Designing a nanobody against an ArsR/SmtB family transcription factor

The target is an ArsR/SmtB family transcription factor from Anthocerotibacteraceae.

Target sequence: MEKRMKQLPDQVLDRVADYFKVLSEPTRLRLLHLLHERERSVGELVEATSTSQANVSKHLKVMLNAALVARRPEGTSAIYSVADETVFRLCNSVCERIADRIENEAEQFRAVSFVDSN

Starting nanobody, numbered sequentially along the chain: QVQLQESGGGLVQAGGSLRLSCAASGSISRILTMGWYRQAPGKEREFVATIALGGVAFYADSVKGRFTISRDNAKNTVYLQMNSLKPEDTAVYYCAVDLGRGDSVDGPDFYWGQGTQVTVSS

Predicted structure:
């Protein structure tokens, strides 16, 4: 891609920052992980996360407005599903980076002997 | 208010195809989800397909591979392409939209169309 992207409009930066703000909450990451396994109702998500219905509903609304999840009616309830697969690729990349750093630190400590063992 | 106008229903022989359309009009800023449900005589209304604002589609198992949902956000219109139709697809098909208004997340405010009859003869 030619580097006309040397200029990033403030609107684009704000949209990108807002996307990452949605992901910067452990409860929302847990909800996304559960929904990646299968679609679920609000009640099922409350049971699986051991948090209040009010807290789950708040986080679902944030993710719904950000188009990370979608919902459909089923009877008098709603069923939530993942609507943005990019989230999981980003999270996998971050997990891999963190694991690499932890392994490198662990190898440094393993390479040091404070005392000789027989 | 929001109005939904379905079209494209009719009578078709088994194995045939139909394309349903539903246009939403009225006080609309954006539509989160658009979709199709159906109700056969003596049965409860059942999920057929939905499509989210970002274009991700979801299908009932009974129609997967035969039906395709799409949306045109500029026209606030959702389409259902129905191929390889079977007699058991016979039903009134209802358009549904979710505007995301209000604070309800457990029982969303959906708007429903009047329905269009699809009849598949054997």
């Amino acid at each position: 891609m030619e580097k006309r992207m040397k200029q990033l409009p403030d609107q684009v930066l704000d949209r990108v920052a807002d996307y990452f703000k949605v992901l910067s909450e452990p409860t929302r990451l847990r909800l996304l992980h559960l929904l990646h396994e299968r679609e679920r109702s609000v009640g099922e998500l409350v049971e699986a996360t051991s948090t209040s219905q009010a807290n789950v509903s708040k986080h679902l609304k944030v993710m719904l407005n950000a188009a990370l999840v979608a919902r459909r009616p089923e009877g008098t309830s709603a069923i939530y599903s993942v609507a943005d697969e990019t989230v999981f690729r980003l999270c996998n990349s971050v997990c891999e980076r963190i694991a690499d750093r932890i392994e490198n630190e662990a190898e440094q400590f393993r390479a040091v002997s404070f005392v000789d063992s027989n | 208010q929001v109005q939904l106008q379905e079209s494209g229903g009719g009578l078709v022989q088994a194995g045939g195809s139909l394309r349903l359309s539903c246009a939403a009009s009225g006080s609309i800023s954006r539509i989160l989800t658009m979709g199709w449900y159906r109700q056969a005589p003596g049965k409860e209304r059942e999920f057929v397909a939905t499509i989210a604002l970002g274009g991700v589609a979801f299908y009932a198992d009974s129609v997967k591979g035969r039906f395709t949902i799409s949306r045109d956000n500029a026209k606030n219109t959702v389409y259902l392409q129905m191929n390889s139709l079977k007699p058991e697809d016979t039903a009134v098909y209802y358009c549904a939209v979710d505007l995301g208004r209000g604070d309800s997340v457990d029982g969303p405010d959906f708007y429903w169309g009047q329905g269009t009859q699809v009849t598949v003869s054997s």

Every structure here, and every gain, loss or tie, is computed rather than measured.

The first candidate puts tyrosine in place of Arg30, isoleucine in place of Leu32 and tyrosine in place of Thr33 in the nanobody's CDR1, plus glutamate in place of Asp106 in CDR3. On the target, Arg30 grazes Asn65, Leu32 rests on Leu64, Thr33 hydrogen-bonds to the Arg71 backbone, and Asp106 meets Val42 and the Ala78 backbone. The modelled interaction gets much weaker, with no reliable pose, so the starting nanobody remains the working design.

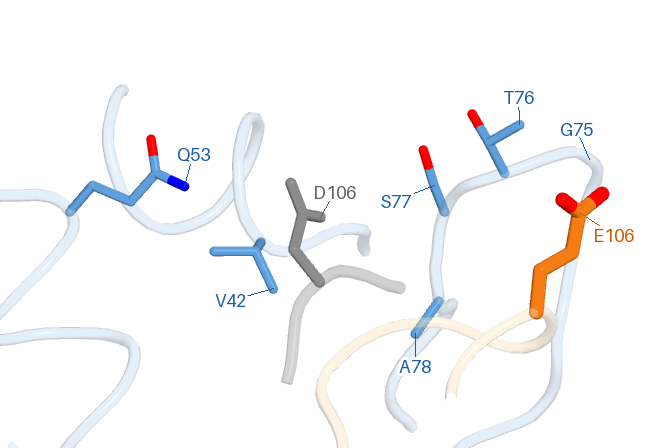
Glutamate (orange) in place of Asp106 (gray), overlaid on the earlier pose near target Val42, Gln53 and Ala78 (blue). Each close-up shows one of several predicted models, with close polar atoms joined by dashes; only those that persist from model to model count as bonds in the text.

Next come valine in place of Ala52 in CDR2 and, in CDR3, glutamate in place of Asp98, tryptophan in place of Val105 and methionine in place of Phe110. Ala52 skims target Ala70 and Ala83, while Asp98 forms a salt bridge with target Arg71. Val105 lies against the target's Ser57 and Lys61 and bonds through its backbone to Tyr80, and Phe110 covers target Arg72 and Pro73. This candidate comes out far behind in the prediction and has no dependable pose. Tryptophan may be too large for the valine's site, though any of the replacements could be responsible.

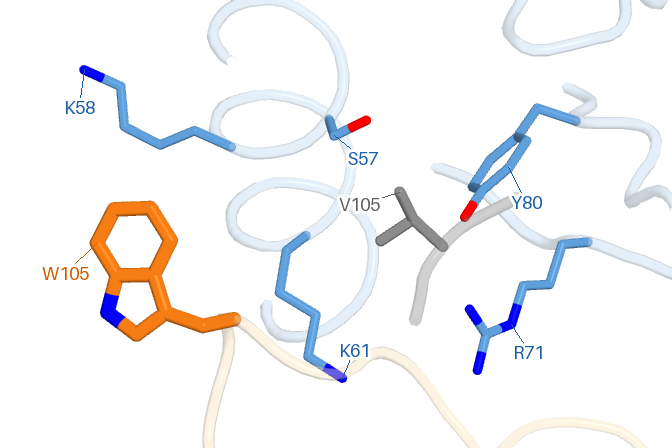
Tryptophan in place of Val105, overlaid on the earlier pose near target Ser57, Lys61 and Tyr80.

Phenylalanine in place of Asp106 and isoleucine in place of Phe110 alter the CDR3 residues touching target Val42 and Ala78, and Arg72 and Pro73, respectively. The pair is predicted to weaken binding sharply, leaving the pose uncertain. Losing an acid at one position or a flat ring at the other could explain it.

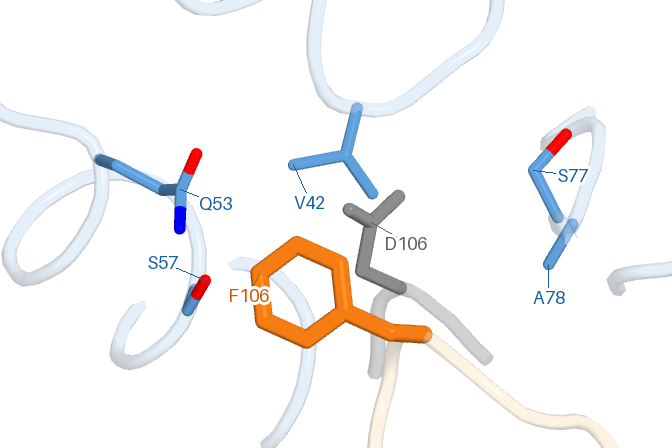
Phenylalanine in place of Asp106, near target Val42, Gln53 and Ala78.

Another candidate has leucine in place of Phe58, a CDR2 residue lying on target Ala70 and Ser81, and glutamate in place of Asp106, beside target Val42 and Ala78. The modelled interface improves, and this becomes the working design. Leu58 only brushes target Glu39 and Ser81, and Glu106 only brushes Thr76. Nanobody Ala52 settles onto target Ala83, while Gly102 loses its backbone bond to target Lys61. These sparse contacts do not explain the gain.

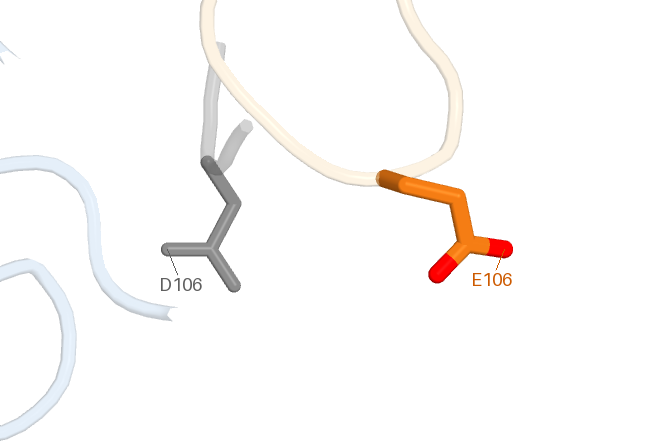
Glutamate in place of Asp106, with the old binder overlaid on the new pose.

Phenylalanine in place of Leu58 is then paired with alanine in place of CDR3's Gly107, which just reaches target Arg71. The leucine has only its light contact with target Glu39 and Ser81. The prediction is essentially unchanged, so the working design stays. Phe58 sits against target Ser81 and Ala107 skims Thr76 and Ser77, with contacts both gained and lost elsewhere. Leucine at 58 therefore seems dispensable.

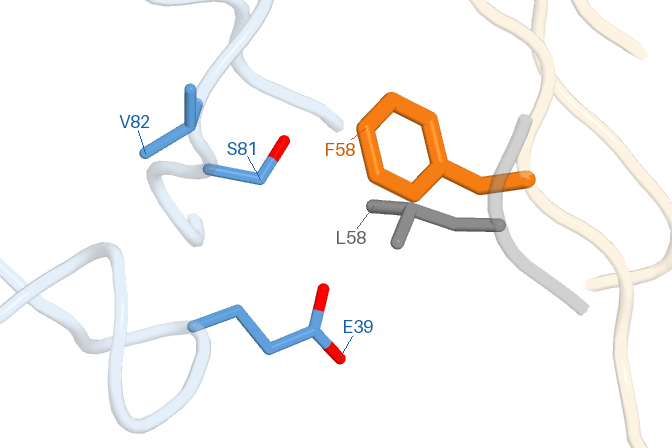
Phenylalanine in place of Leu58, near target Glu39, Ser81 and Val82.

The following candidate carries asparagine in place of Ala52, isoleucine in place of Leu53 and phenylalanine in place of Leu58 in CDR2, with arginine in place of Ser104 in CDR3. Ala52 rests on target Ala83 and Leu58 grazes Glu39 and Ser81, while Leu53 and Ser104 have no lasting partner. The modelled interaction gets stronger, and all four replacements enter the working design.

Asn52 now fits against target Ala70 and Ala83 and hydrogen-bonds to Ser81 and the Val82 backbone. Phe58 lies on target Glu39 and Ser81, Ile53 skims Ala83, and the Arg104 backbone bonds to Arg71, which nanobody Thr33 also engages. A compact amide plausibly suits the small side chains and available backbone here, but asparagine's share of the gain is not isolated.

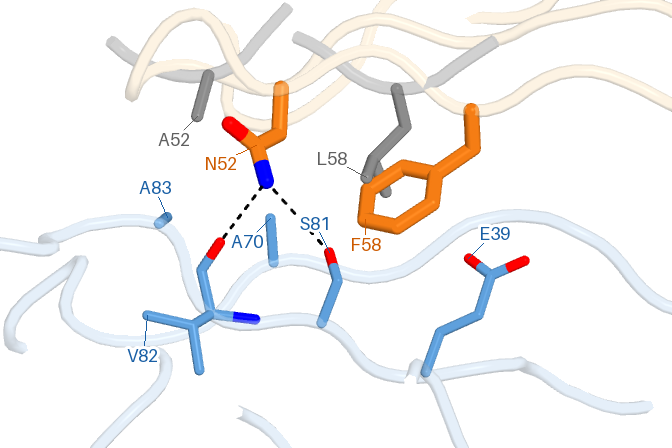
Asparagine in place of Ala52 and phenylalanine in place of Leu58, near target Glu39, Ala70, Ser81 and Ala83.

Tyrosine in place of Asn52 and arginine in place of Phe58 change both residues on target Ser81. With them come threonine in place of Asp103, which forms a salt bridge from CDR3 to target Lys61, and alanine in place of Gly107, near target Thr76 and Ser77. The modelled interface deteriorates severely. Tyr52 touches target Ala67, Ala70 and Ala83 without hydrogen bonding, and Arg58 takes over the bonds to Ser81 and Val82. Thr103 has no stable partner, and CDR1 loses contacts. The missing salt bridge may be part of the cost.

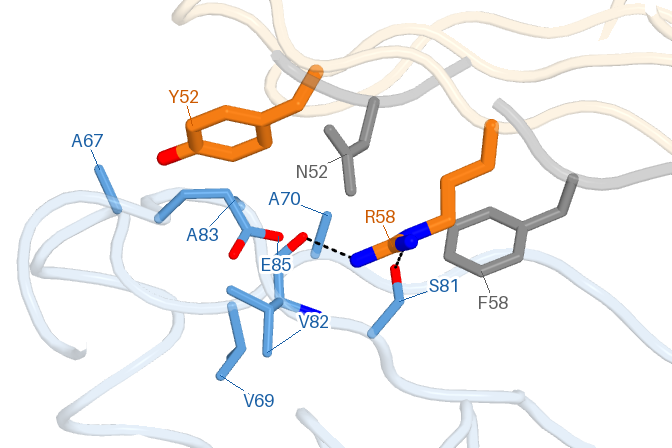
Tyrosine in place of Asn52 and arginine in place of Phe58, near target Ala70, Ser81 and Val82.

Methionine in place of Gly54, a CDR2 residue just reaching target Ala83, accompanies glutamate in place of Asp98, the salt-bridge partner of target Arg71. Predicted binding weakens greatly, and no trustworthy pose emerges. Glutamate keeps the charge, so its extra length or the added bulk at 54 is the likelier problem.

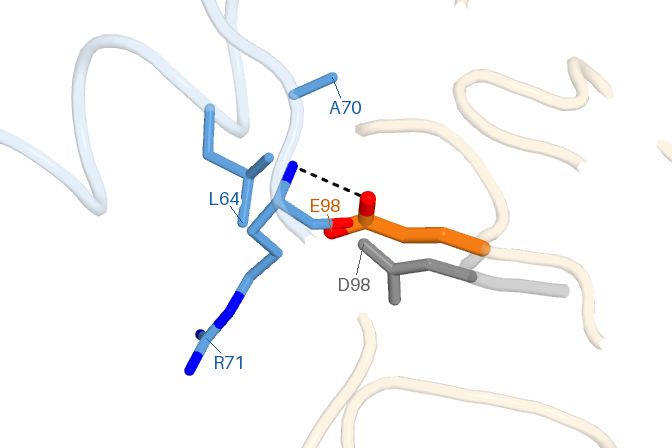
Glutamate in place of Asp98, near target Leu64, Ala70 and Arg71.

The next replacements are tyrosine in place of Phe58, on target Glu39 and Ser81, and aspartate in place of Glu106. In the current working design, Glu106 lies on target Val42, hydrogen-bonds to Gln53 and pairs backbone to backbone with Ala78. The candidate falls far behind in the prediction. Tyr58 keeps the ring's contacts, but Asp106 holds none consistently. Aspartate did reach Val42 and Ala78 in the starting nanobody, so the longer acid may matter particularly in this arrangement, where it reaches Gln53.

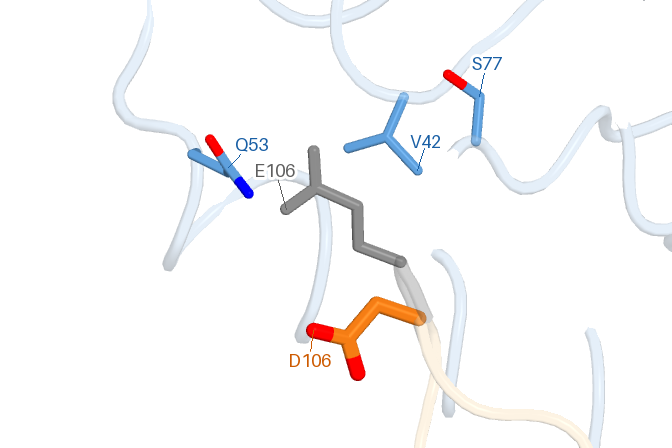
Aspartate in place of Glu106, near target Val42, Gln53 and Ser77.

Glycine in place of Leu32 and threonine in place of Asn52 join two CDR3 replacements, asparagine in place of Gly102 and tyrosine in place of Arg104. On the target, Leu32 covers Leu64 and Ala67, Asn52 bonds to Ser81 and Val82, Gly102 grazes Lys61, and the Arg104 backbone bonds to Arg71. The modelled interaction is far weaker, without a credible pose. Removing leucine's hydrophobic contact and asparagine's amide together may be too costly.

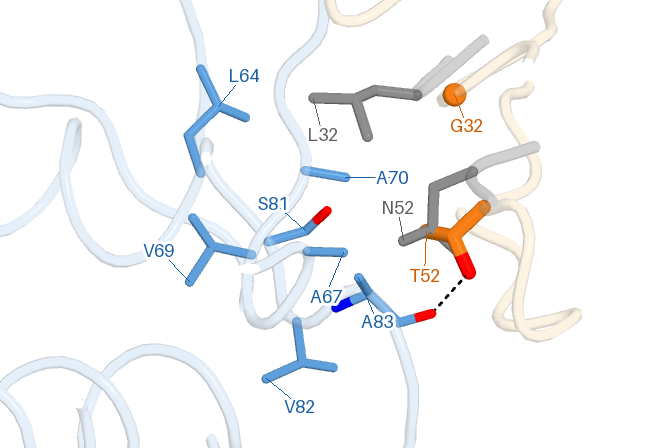
Glycine in place of Leu32 and threonine in place of Asn52, near target Leu64, Ala67 and Ser81.

One candidate spans all three CDRs, with serine in place of Arg30, valine in place of Leu32, valine in place of Thr50 and tyrosine in place of Arg101. On the target, Arg30 bonds to the Asn65 backbone, Leu32 covers Leu64 and Ala67, Thr50 leans on Arg72, and Arg101 skims Arg71. The prediction comes out about level, and the working design is kept. The pose is different, however. Tyr101 meets target Ser57, Lys61 and Tyr80, the site nanobody Val105 holds in the working design. Val32 retains target Leu64, Val50 touches Arg72 and Pro73, and Ser30 grazes Asn65. The tyrosine's new contacts may offset losses elsewhere.

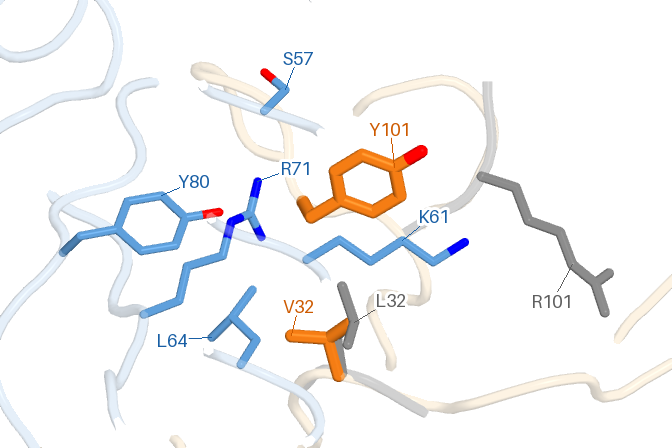
Tyrosine in place of Arg101 and valine in place of Leu32, with the old binder overlaid on the new pose, near target Ser57, Lys61, Leu64 and Tyr80.

Arginine in place of Leu32 and glutamate in place of Asp103 affect the contact with target Leu64 and Ala67 and the salt bridge to Lys61. A large loss of binding is predicted, and the pose is unresolved. A charged side chain probably suits that hydrophobic patch poorly, although the longer acid could also contribute.

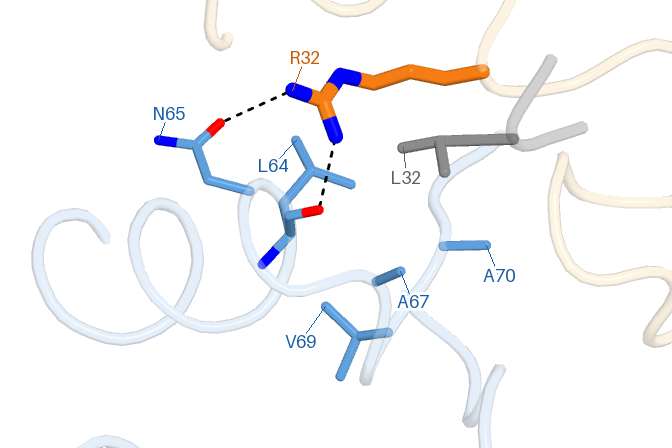
Arginine in place of Leu32, near target Leu64, Asn65 and Ala67.

Next are glutamine in place of Arg30, tyrosine in place of Arg101, leucine in place of Glu106 and aspartate in place of Phe110. On the target, Arg30 bonds to Asn65, Arg101 brushes Arg71, Glu106 engages Val42, Gln53 and Ala78, and Phe110 spreads across Arg71, Arg72 and Pro73. The modelled interface deteriorates badly and has no settled pose. Leucine cannot make glutamate's side-chain hydrogen bond, and aspartate, despite the nearby arginines, probably cannot substitute for a broad ring.

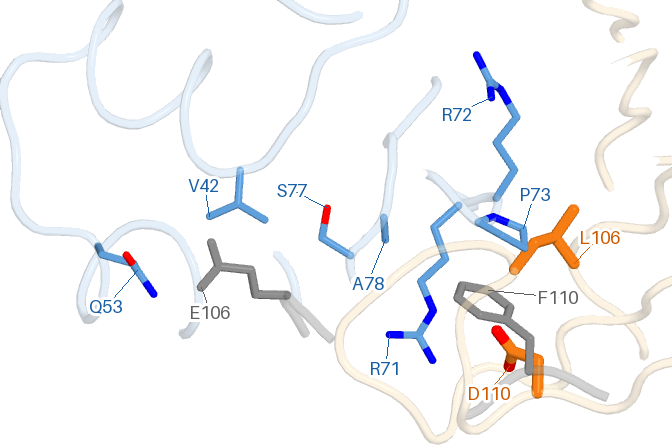
Aspartate in place of Phe110 and leucine in place of Glu106, overlaid on the earlier pose near target Val42, Gln53, Arg72 and Pro73.

Asparagine in place of Leu32, histidine in place of Asn52, tyrosine in place of Phe58 and aspartate in place of Glu106 change residues whose target partners include Leu64, Val82, Glu39 and Gln53, respectively. The candidate trails by a wide margin in the prediction, with no reliable pose. The replacements at 58 and 106 already fared poorly together, so little can be concluded about the other two.

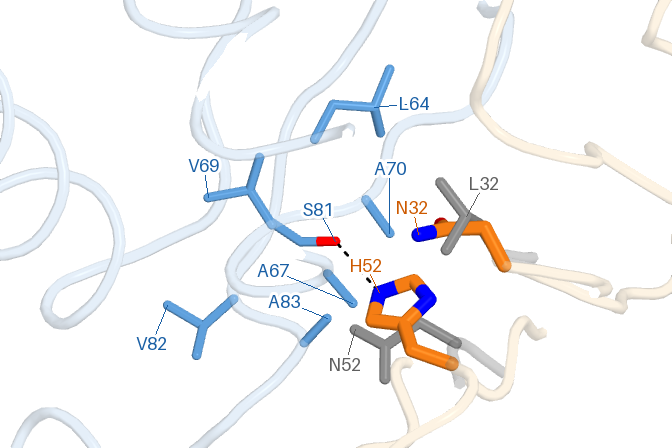
Histidine in place of Asn52 and asparagine in place of Leu32, near target Leu64, Ala70 and Ser81.

Isoleucine in place of Val56 in CDR2 is combined with asparagine in place of Asp98, alanine in place of Gly107 and glycine in place of Pro108 in CDR3. On the target, Val56 skims Val82 and Glu85, Asp98 pairs with Arg71, Gly107 grazes Thr76 and Ser77, and Pro108 rests on Arg71 and Ala78. The modelled interaction gets much weaker. The pose shifts, and Ile56 sits against target Val82, Ala83 and Glu85, but the three new CDR3 residues only brush Arg71. Nanobody Thr33 and Arg104 also lose contacts with that arginine. Giving up the charge pair and proline's rigidity probably outweighs the added packing.

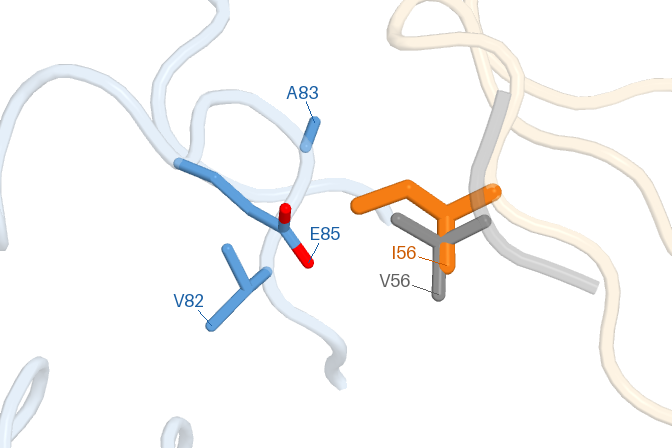
Isoleucine in place of Val56, near target Val82, Ala83 and Glu85.

Valine in place of Gly54, beside target Ala83, comes with histidine in place of Glu106, the partner of target Val42, Gln53 and Ala78. These replacements are predicted to weaken binding substantially. Val54 rests on target Ala83, but His106 finds no lasting contact, and nanobody Asn52 loses target Ala70 and Ser81. Histidine seems a poor substitute for glutamate, and bulk at 54 may displace the nearby asparagine.

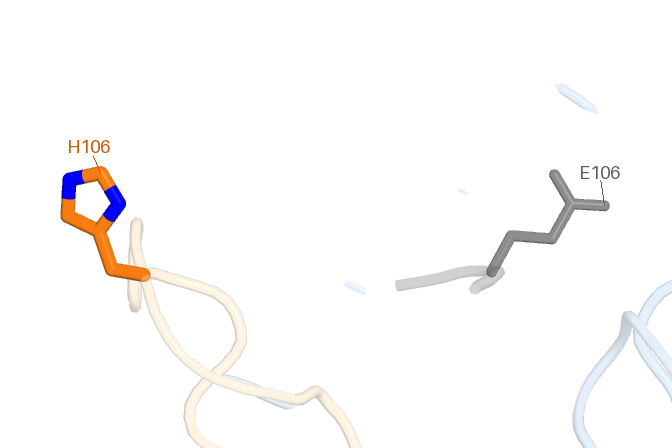
Histidine in place of Glu106, with the old binder overlaid on the new pose.

Histidine in place of Asn52 and alanine in place of Pro108 alter the residue bonded to target Ser81 and Val82 and the one lying on Arg71 and Ala78. The modelled interface deteriorates markedly. His52 keeps asparagine's contacts except the bond to the target's Val82 backbone, Ala108 loses target Ala78, and nanobody Thr33 lets go of target Arg71. The amide's geometry, proline's stiffness or both may help hold the neighboring contacts in position.

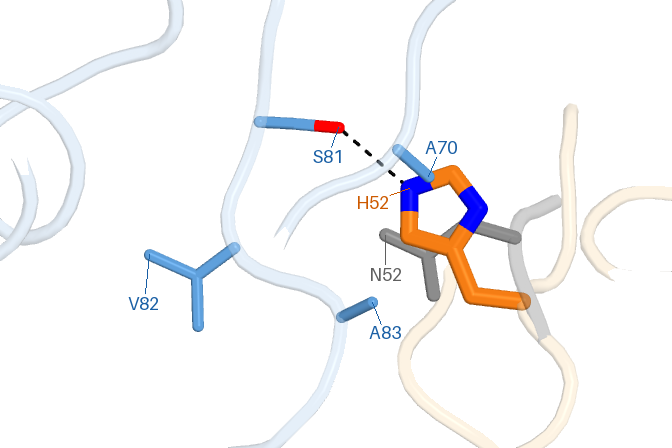
Histidine in place of Asn52, near target Ala70, Ser81, Val82 and Ala83.

Isoleucine in place of Thr33, leucine in place of Gly54, asparagine in place of Asp98 and serine in place of Pro108 make up another candidate. Gly54 skims target Ala83, and the other three all contact target Arg71. It comes out far behind in the prediction, with no dependable pose. Removing a hydroxyl, a charge and a rigid ring from around the same arginine is a plausible cause.

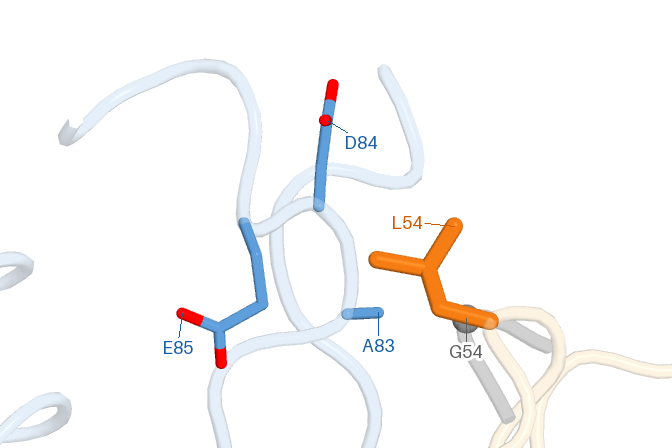
Leucine in place of Gly54, overlaid on the earlier pose near target Ala83, Asp84 and Glu85.

The best design overall is the working design, with asparagine in place of Ala52, isoleucine in place of Leu53, arginine in place of Ser104 and glutamate in place of Asp106. Position 58 has returned to phenylalanine. It comes out far ahead of the start in the prediction, though confidence in its modelled interface is only moderate.

Final nanobody: QVQLQESGGGLVQAGGSLRLSCAASGSISRILTMGWYRQAPGKEREFVATINIGGVAFYADSVKGRFTISRDNAKNTVYLQMNSLKPEDTAVYYCAVDLGRGDRVEGPDFYWGQGTQVTVSS

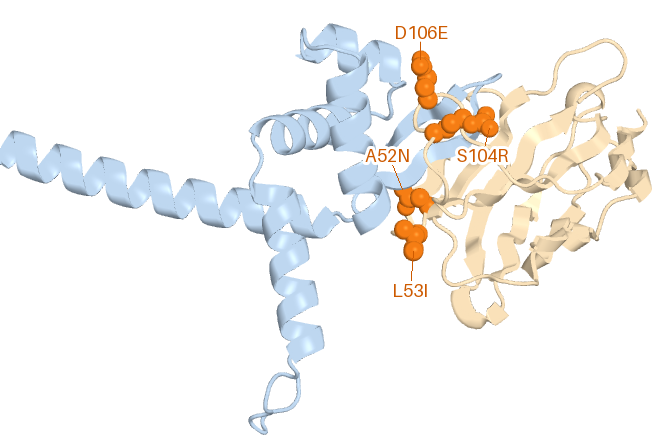
The final complex, with the target pale blue, the nanobody pale orange and side chains that differ from the start as orange spheres.

The predictions favor a binder that surrounds the target's Arg71 to Pro73 stretch. The nanobody does this with a short acid at 98, a small hydroxyl side chain at 33, proline at 108 and an aromatic ring at 110, supported by the unvaried framework residues Tyr37, Phe47 and Trp112. Along target Ser81 to Ala83, the favored residues are asparagine at 52 for hydrogen bonding and phenylalanine at 58 for packing. On the target's helical face, the predictions favor a medium-sized hydrophobic residue at 32 against Leu64, aspartate at 103 opposite Lys61, and valine at 105 against Ser57, Leu60, Lys61 and Tyr80. Glutamate at 106 reaches target Val42 and Gln53.

The predictions argue against glycine or polar residues at 32, rings at 52, bulk at 54, lengthening or neutralizing Asp98 or Asp103, and giving up Glu106, Pro108 or Phe110. Every candidate carried several replacements, so these preferences are inferred from combinations, and whether any design really binds is unknown.